The target is an oxidoreductase C-terminal domain-containing protein from Actinomycetes, possibly a single domain of it.

Target sequence: MPWFWSDQFDLKLQIAGLWTGHDYYVVRGVPERESFSVLYYRDDDLMAVASVNAPSDYMVVRKALTQESTIRAEDARDVSVSLRELIRPLPGNVRRRRRRP

Starting nanobody (VHH), numbered sequentially along the chain: QVQLQESGGGLVQAGGSLRLSCAASGRTFTTIVSGWFRQAPGKEREFVAAVILPEGFTYNADSVKGRFTISRDNAKNTVSLQMNSLKPEDTAVYYCAAIVAPRDTGELSYYWGQGTQVTVSS

In silico complex, binder last:
Amino acid sequence: MPWFWSDQFDLKLQIAGLWTGHDYYVVRGVPERESFSVLYYRDDDLMAVASVNAPSDYMVVRKALTQESTIRAEDARDVSVSLRELIRPLPGNVRRRRRRP
Amino acid sequence: QVQLQESGGGLVQAGGSLRLSCAASGRTFTTIVSGWFRQAPGKEREFVAAVILPEGFTYNADSVKGRFTISRDNAKNTVSLQMNSLKPEDTAVYYCAAIVAPRDTGELSYYWGQGTQVTVSS
């Protein structure tokens, strides 16, 4: 993942994943209160996250992307459940093909 | 590569308004985040506002909430900052910033504009 200016300026915006394109996204949290995450999907594959003032969500998604795991889109909307508890292995032989570097 | 060009800075009295614009040009790219930062003399550069694209979700620094509004014109590939109820402490050089990805690789790059001066007199 490229490191960017959010770490240099103590911003509450954290971004991880691959940005080659997505076909839908899920919003978790409350954008009006500037406390939310946007999880990006392509073909039901979790691709990326953009979090505003939600470091726990960011860390969980970042870990899932590096560990051949995912979070189901329909489950991610429910803020009453920690994303950590929603991590699942990828379907099939529990492996995901690696994303291009 | 990608060039960012700010416009709209100037001198304004306290309580007044200004609208900054940032135009992006260059090679084919997808903008992921656009934002504004500012730097007053003798101070560190600080975050002002950002918009996550194309969805349009926004995030503002506490010091400007309720006074500044960031927006995107997708047709013109521009991002604007409407600054209302300006105060002398808003005096700074304002920089446009962007996080972009080329469509072919998806690797993130970030760019800064050259800055535009905003001076708020009391």
């Amino acid at each position: 993942m490229p490191w960017f200016w959010s770490d240099q300026f103590d911003l509450k915006l954290q971004i991880a994943g691959l940005w080659t394109g997505h076909d839908y996204y899920v919003v978790r949290g409350v954008p009006e209160r500037e406390s939310f995450s946007v999880l990006y999907y392509r073909d039901d594959d979790l691709m990326a996250v953009a979090s505003v003032n939600a470091p726990s969500d960011y860390m969980v998604v970042r870990k899932a992307l590096t560990q051949e795991s995912t979070i189901r889109a329909e489950d991610a909307r429910d803020v009453s459940v920690s994303l950590r508890e929603l991590i699942r292995p990828l379907p099939g032989n529990v492996r995901r093909r690696r994303r291009r570097p | 590569q990608v060039q960012l060009q700010e416009s709209g800075g100037g001198l304004v009295q306290a309580g007044g308004s200004l609208r900054l614009s940032c135009a992006a040009s260059g090679r084919t790219f997808t903008t992921i985040v656009s934002g504004w930062f500012r730097q007053a003399p003798g101070k560190e550069r600080e975050f002002v506002a950002a918009v996550i694209l194309p969805e349009g979700f926004t995030y503002n620094a506490d010091s400007v909430k309720g006074r500044f509004t960031i927006s995107r014109d997708n047709a013109k590939n521009t991002v604007s900052l409407q600054m209302n109820s300006l105060k002398p402490e808003d005096t700074a050089v304002y920089y446009c910033a962007a996080i972009v990805a080329p469509r072919d690789t998806g690797e993130l790059s970030y760019y800064w504009g050259q800055g535009t001066q905003v001076t708020v007199s009391s």

None of these binders has been made or tested; all structures and binding effects are predictions.

## Variant 1: Y59F

Y59F, compared with the starting design, is predicted to enhance affinity for the target. In the binder's CDR2, Y59 lies against target E34 and V52. Phenylalanine keeps those contacts and also reaches target L13. Removing the hydroxyl probably lets the ring settle better among these largely nonpolar neighbors. This variant becomes the reference, the best design so far, on which new mutations are made.

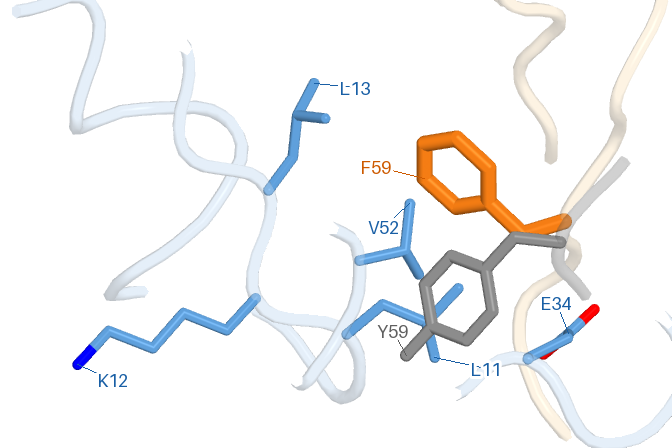
Y59F, with the old side chain in gray, the new one in orange, and target L11, K12, L13, E34 and V52 in blue. Here and below, any dashes link polar atoms that lie close in one sampled model; the discussion ignores those that don't recur across predictions.

## Variant 2: I32V

Think of I32V as a neutral mutation for predicted binding. I32, in CDR1, rests against target W19, and so does valine despite being a carbon smaller. A small branched side chain seems sufficient for this contact. The reference keeps I32.

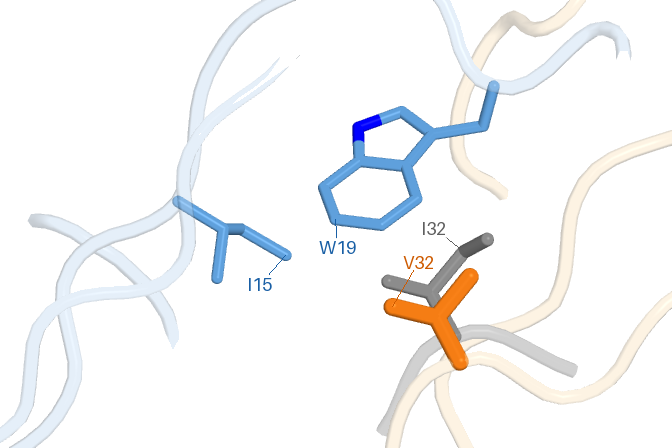
I32V beside target I15 and W19.

## Variant 3: V33Y

Taken alone, the V33Y variant is expected to bind far less tightly than the reference. V33, in CDR1, fits against target W5 and L13. With tyrosine, no reliable bound arrangement emerges, so there are no new contacts to inspect. A large ring probably cannot fit the space that valine fills. V33 stays.

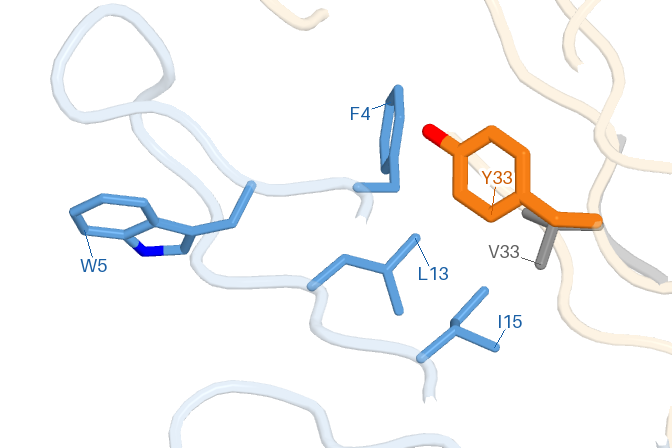
V33Y with target F4, W5, L13 and I15.

## Variant 4: F57A

With F57A in place, predicted binding falls sharply. The CDR2 ring of F57 covers a broad hydrophobic patch formed by target Y25, V27, P31, F36 and V38, most of it on strands. The alanine variant cannot be placed on the target with confidence. A methyl group would leave much of that patch uncovered, which suggests that F57 anchors the binder. It is retained.

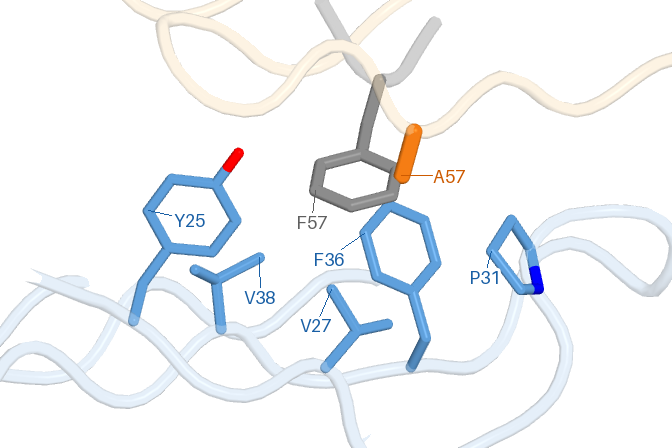
F57A with target Y25, V27, P31, F36 and V38.

## Variant 5: E55D, F59R, R103Y

Together, E55D, F59R and R103Y are predicted to reduce affinity greatly. In CDR2, D55 still touches target Y25 and hydrogen-bonds to Y40, but lacks the bond that E55 makes to target H22. R59 gives up target L13 and V52, instead lying along D10, L11 and E34, with a salt bridge to E34 and hydrogen bonds to the backbone of F9 and D10. In CDR3, Y103 leans on target T20, which R103 only grazes.

The binder also moves. Its L53 gains target A50, while its V33, I52 and F57 lose target L13, F36 and Y25, respectively. The new polar bonds apparently do not repay the lost hydrophobic fit, though no single mutation can be blamed. None is carried forward.

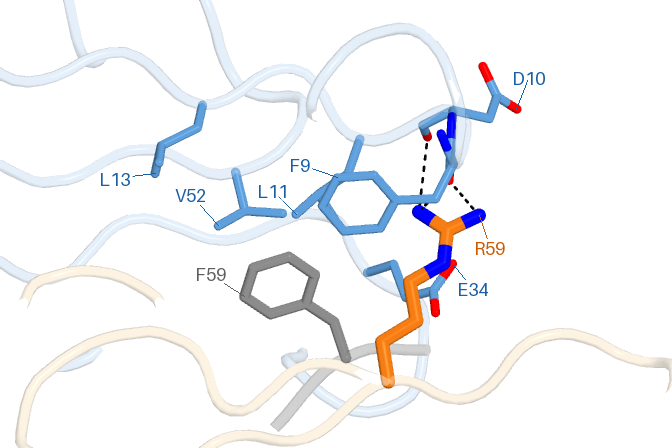
F59R with target F9, D10, L11, L13, E34 and V52.

## Variant 6: E55G

Think of E55G as a predicted upgrade to binding. E55 hydrogen-bonds to target H22 and Y40 and lies against Y25 and Y40, whereas glycine keeps only a faint contact with Y25. The gains appear elsewhere: binder P54 now meets target W19 and makes a backbone hydrogen bond to Y40, and binder I32 reaches target I15. Binder L108 loses target W19.

Glycine may let CDR2 settle closer while sparing the cost of stripping water from a carboxylate. A side chain can make hydrogen bonds and still be worth removing. This variant becomes the reference.

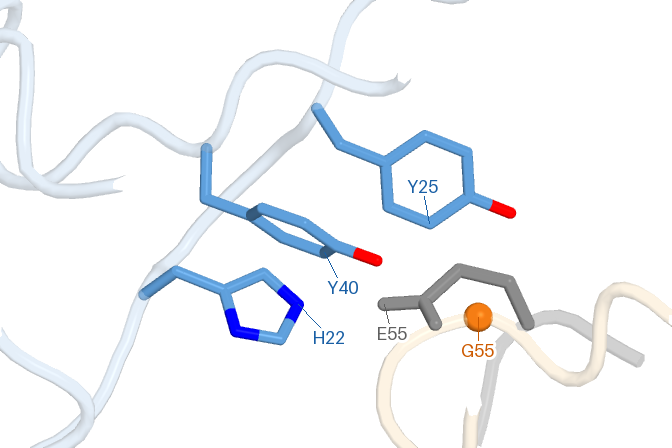
E55G near target H22, Y25 and Y40.

## Variant 7: F57L

On its own, the F57L variant is expected to bind much less tightly than the reference. F57 spans target Y25, V27, F36 and V38, and replacing it with leucine leaves no dependable model of the complex. Hydrophobicity alone seems insufficient here, perhaps because a branched side chain cannot reproduce the broad, flat face of the ring. F57 stays.

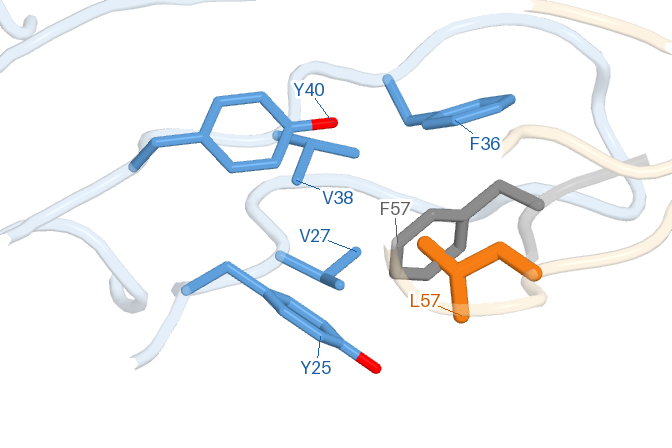
F57L with target Y25, V27, F36, V38 and Y40.

## Variant 8: F57Y

With F57Y in place, computed binding drops steeply. Tyrosine keeps target V27 and F36 and picks up P31, but loses Y25 and V38 as the binder repositions. Binder F59 trades target L13 for F36, binder I52 loses target A50, and binder P54 loses target W19.

The added hydroxyl may be too bulky or too polar for the site, displacing the ring and the rest of CDR2. Along with the alanine and leucine results, this points to a close match for phenylalanine, which the reference keeps.

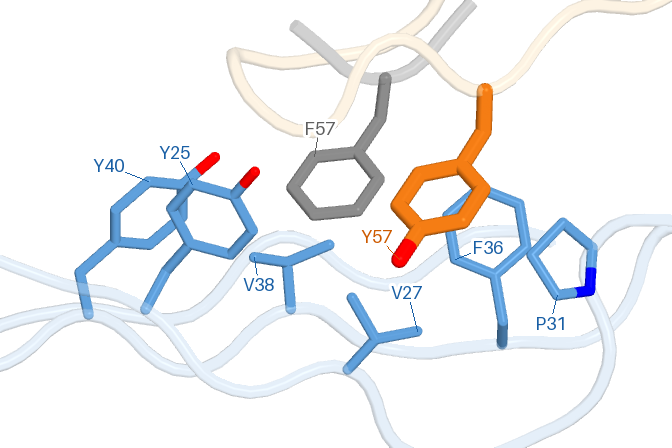
F57Y among target Y25, V27, P31, F36, V38 and Y40.

## Variant 9: I99L

I99L, compared with the reference, is predicted to reduce affinity. I99, in CDR3, sits against target W3. Leucine loses that contact and only brushes target I15, while nearby binder A101 loses target W19. The two side chains are equal in size, so the likely cause is shape: isoleucine branches closer to the backbone and may hold this stretch of CDR3 in a better position. I99 is kept.

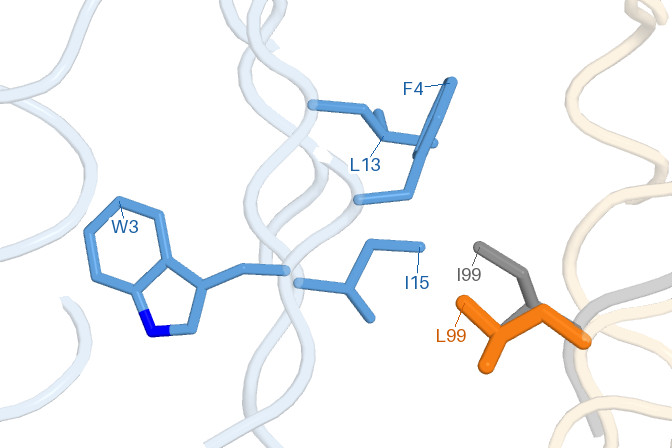
I99L with target W3, F4, L13 and I15.

## Variant 10: F57Y, F59Y, Y110D

Think of F57Y, F59Y and Y110D together as a major downgrade to predicted binding. In the reference, F57 covers its hydrophobic patch, F59 contacts target L11, L13, E34 and V52, and Y110 in CDR3 meets target P2 and W3. The variant has no trustworthy placement on the target.

F57Y alone is already very costly, and F59Y reverses an earlier gain. Aspartate at 110 puts a charge where the partners are nonpolar, but its own effect cannot be separated out. The reference is unchanged.

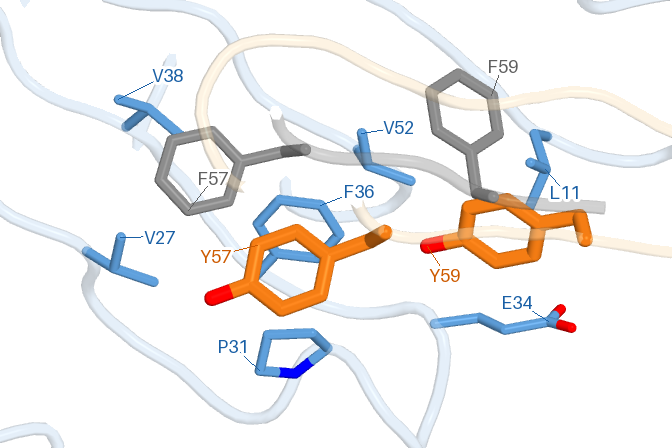
F59Y and F57Y with target L11, V27, P31, E34, F36, V38 and V52.

## Variant 11: V33L

Taken alone, the V33L variant may well bind far less tightly than the reference, according to the prediction. Leucine touches target L13 just as valine does, but the binder sits differently. Binder L108 gains target P2, while binder F59 loses target L13 and E34, and framework residue N60 loses its backbone hydrogen bond to target E34.

As with tyrosine, the inference is that position 33 has little spare room. Even one extra carbon may lever other parts of the interface apart. V33 remains.

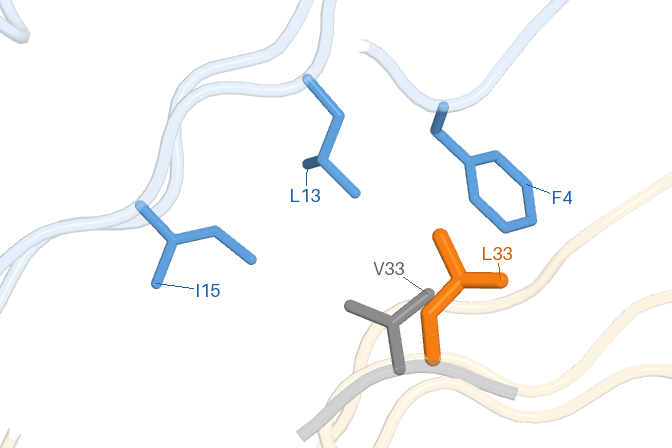
V33L beside target F4, L13 and I15.

## Variant 12: L108A

With L108A in place, predicted binding falls. L108, in CDR3, reaches I15 on a target strand, whereas alanine makes no lasting contact with the target. The loss of this hydrophobic pairing plausibly explains the decline. L108 is retained.

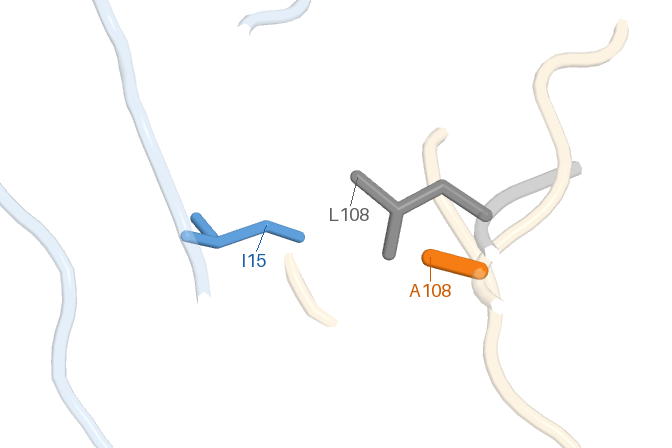
L108A near target I15.

## Variant 13: F59L, P102S, R103G

The combination of F59L, P102S and R103G is predicted to enhance affinity over the reference. L59 keeps target L11, E34 and V52 and exchanges L13 for F36, which binder I52 no longer touches. In CDR3, neither P102 nor S102 engages the target consistently, and G103 drops the marginal contact of R103 with target T20.

Leucine may fit its hydrophobic neighbors better, or serine and glycine may let CDR3 relax. No variant isolates these mutations, so the gain belongs to the set. All three enter the new reference.

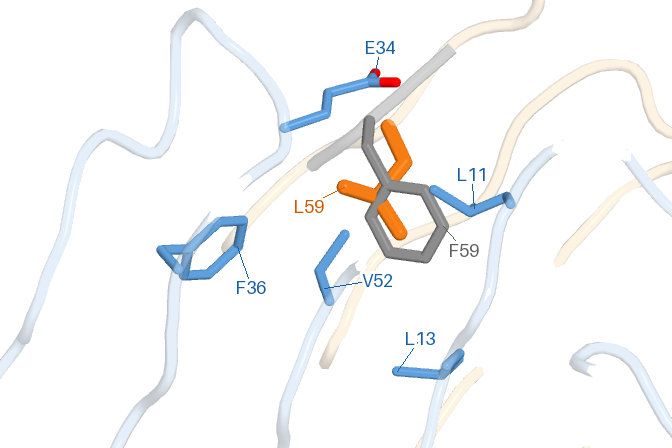
F59L with target L11, L13, E34, F36 and V52.

## Variant 14: Y111T

Think of Y111T as making no real difference to predicted binding. Neither tyrosine nor threonine at this CDR3 position stays in contact with the target, which probably explains why a large change in size is tolerated. The reference keeps Y111.

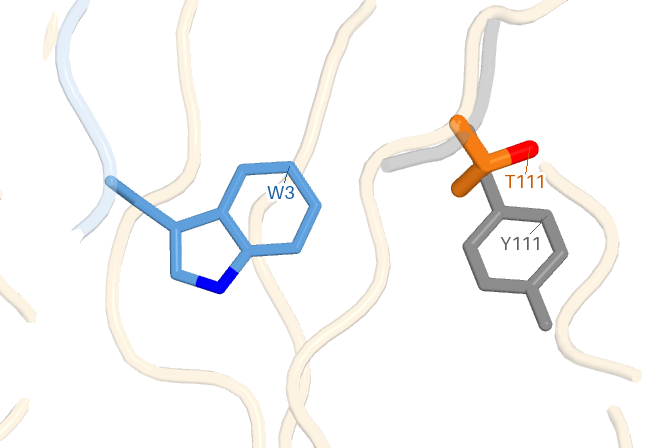
Y111T with target W3.

## Variant 15: V33Y, P54I, L59M

The variant carrying V33Y, P54I and L59M is expected to bind much less tightly than the reference. Before mutation, V33 contacts target W5 and L13, P54 lies against target W19 and Y40 with its backbone bonded to Y40, and L59 meets target L11, E34, F36 and V52. Afterward, the binding geometry is too uncertain to describe.

V33Y has the same effect by itself on an earlier reference and could account for the whole loss, so little can be concluded about P54I or L59M. None is adopted.

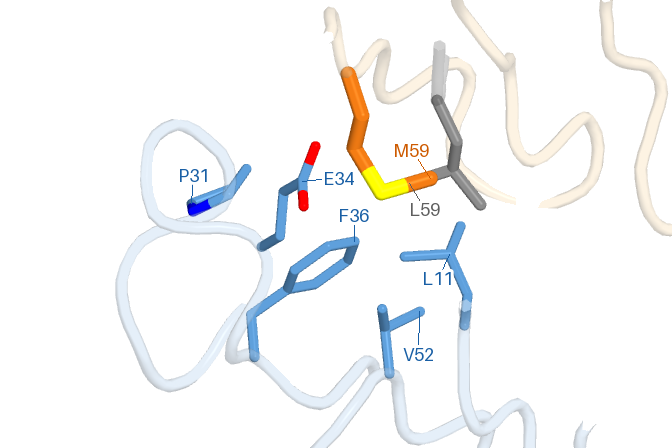
L59M with target L11, P31, E34, F36 and V52.

## Variant 16: T30S

With T30S in place, predicted binding stays about level. T30, in CDR1, only skims target W19, and serine has no persistent contact. The threonine methyl appears to contribute little. T30 stays in the reference.

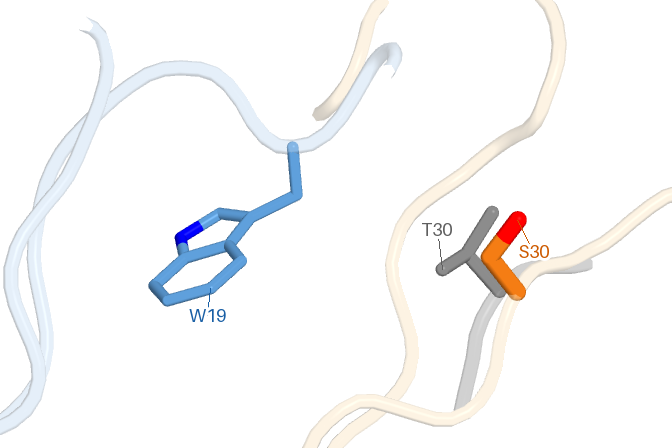
T30S near target W19.

## Variant 17: Y110H

Y110H, compared with the reference, is predicted to roughly preserve affinity. Y110 rests on target F4. The smaller histidine ring touches it only lightly, but binder V33 gains a contact with that same residue, which may compensate. The reference keeps Y110.

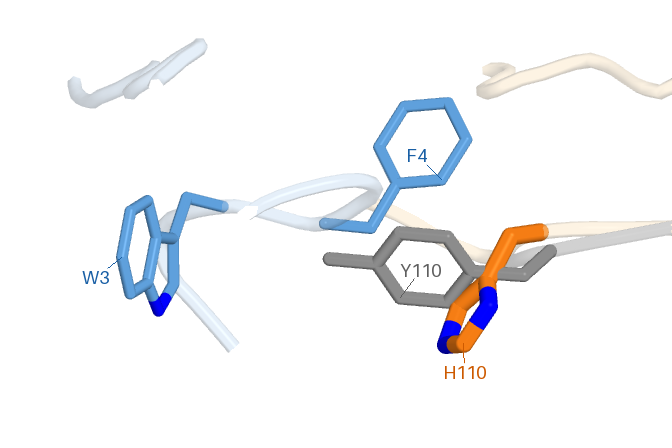
Y110H with target W3 and F4.

## Final design

The best design overall is variant 13, carrying E55G, Y59L (by way of phenylalanine), P102S and R103G. It is predicted to bind far better than the starting nanobody, and its interface is modelled with confidence.

Final sequence: QVQLQESGGGLVQAGGSLRLSCAASGRTFTTIVSGWFRQAPGKEREFVAAVILPGGFTLNADSVKGRFTISRDNAKNTVSLQMNSLKPEDTAVYYCAAIVASGDTGELSYYWGQGTQVTVSS

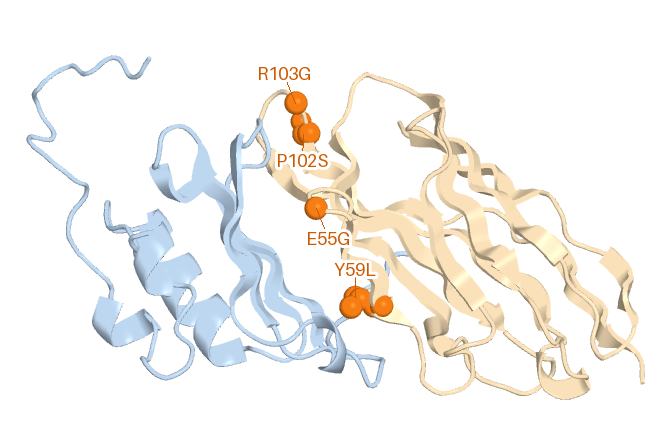
The whole final complex, with the target in pale blue, the binder in pale orange, and side chains that differ from the start as orange spheres.

## What this target wants

The predictions favor a closely fitted, mostly hydrophobic interface. They are strictest at binder position 57, where phenylalanine covers target Y25, V27, F36 and V38, and position 33, where valine fits against target W5 and L13. Position 59 does well with a nonpolar side chain near target L11 and V52, either phenylalanine or, alongside S102 and G103, leucine. Glycine is favored at 55, with binder P54 lying against target W19 and Y40.

In CDR3, the predictions prefer isoleucine at 99 against target W3 and W5, and leucine at 108 against target I15. The binder's framework also takes part, although no variant probes it: F37, F47 and W112 cover the target's loop residues W3, W5, F9 and L11, and the N60 backbone bonds to target E34. Binder positions 30, 32, 110 and 111 tolerate serine, valine, histidine and threonine, respectively, without a predicted gain.

The models argue against enlarging 33, replacing F57 even with a close relative, moving the branch at 99, or shortening 108 to alanine. They also caution against adding salt bridges or hydrogen bonds at the expense of hydrophobic fit.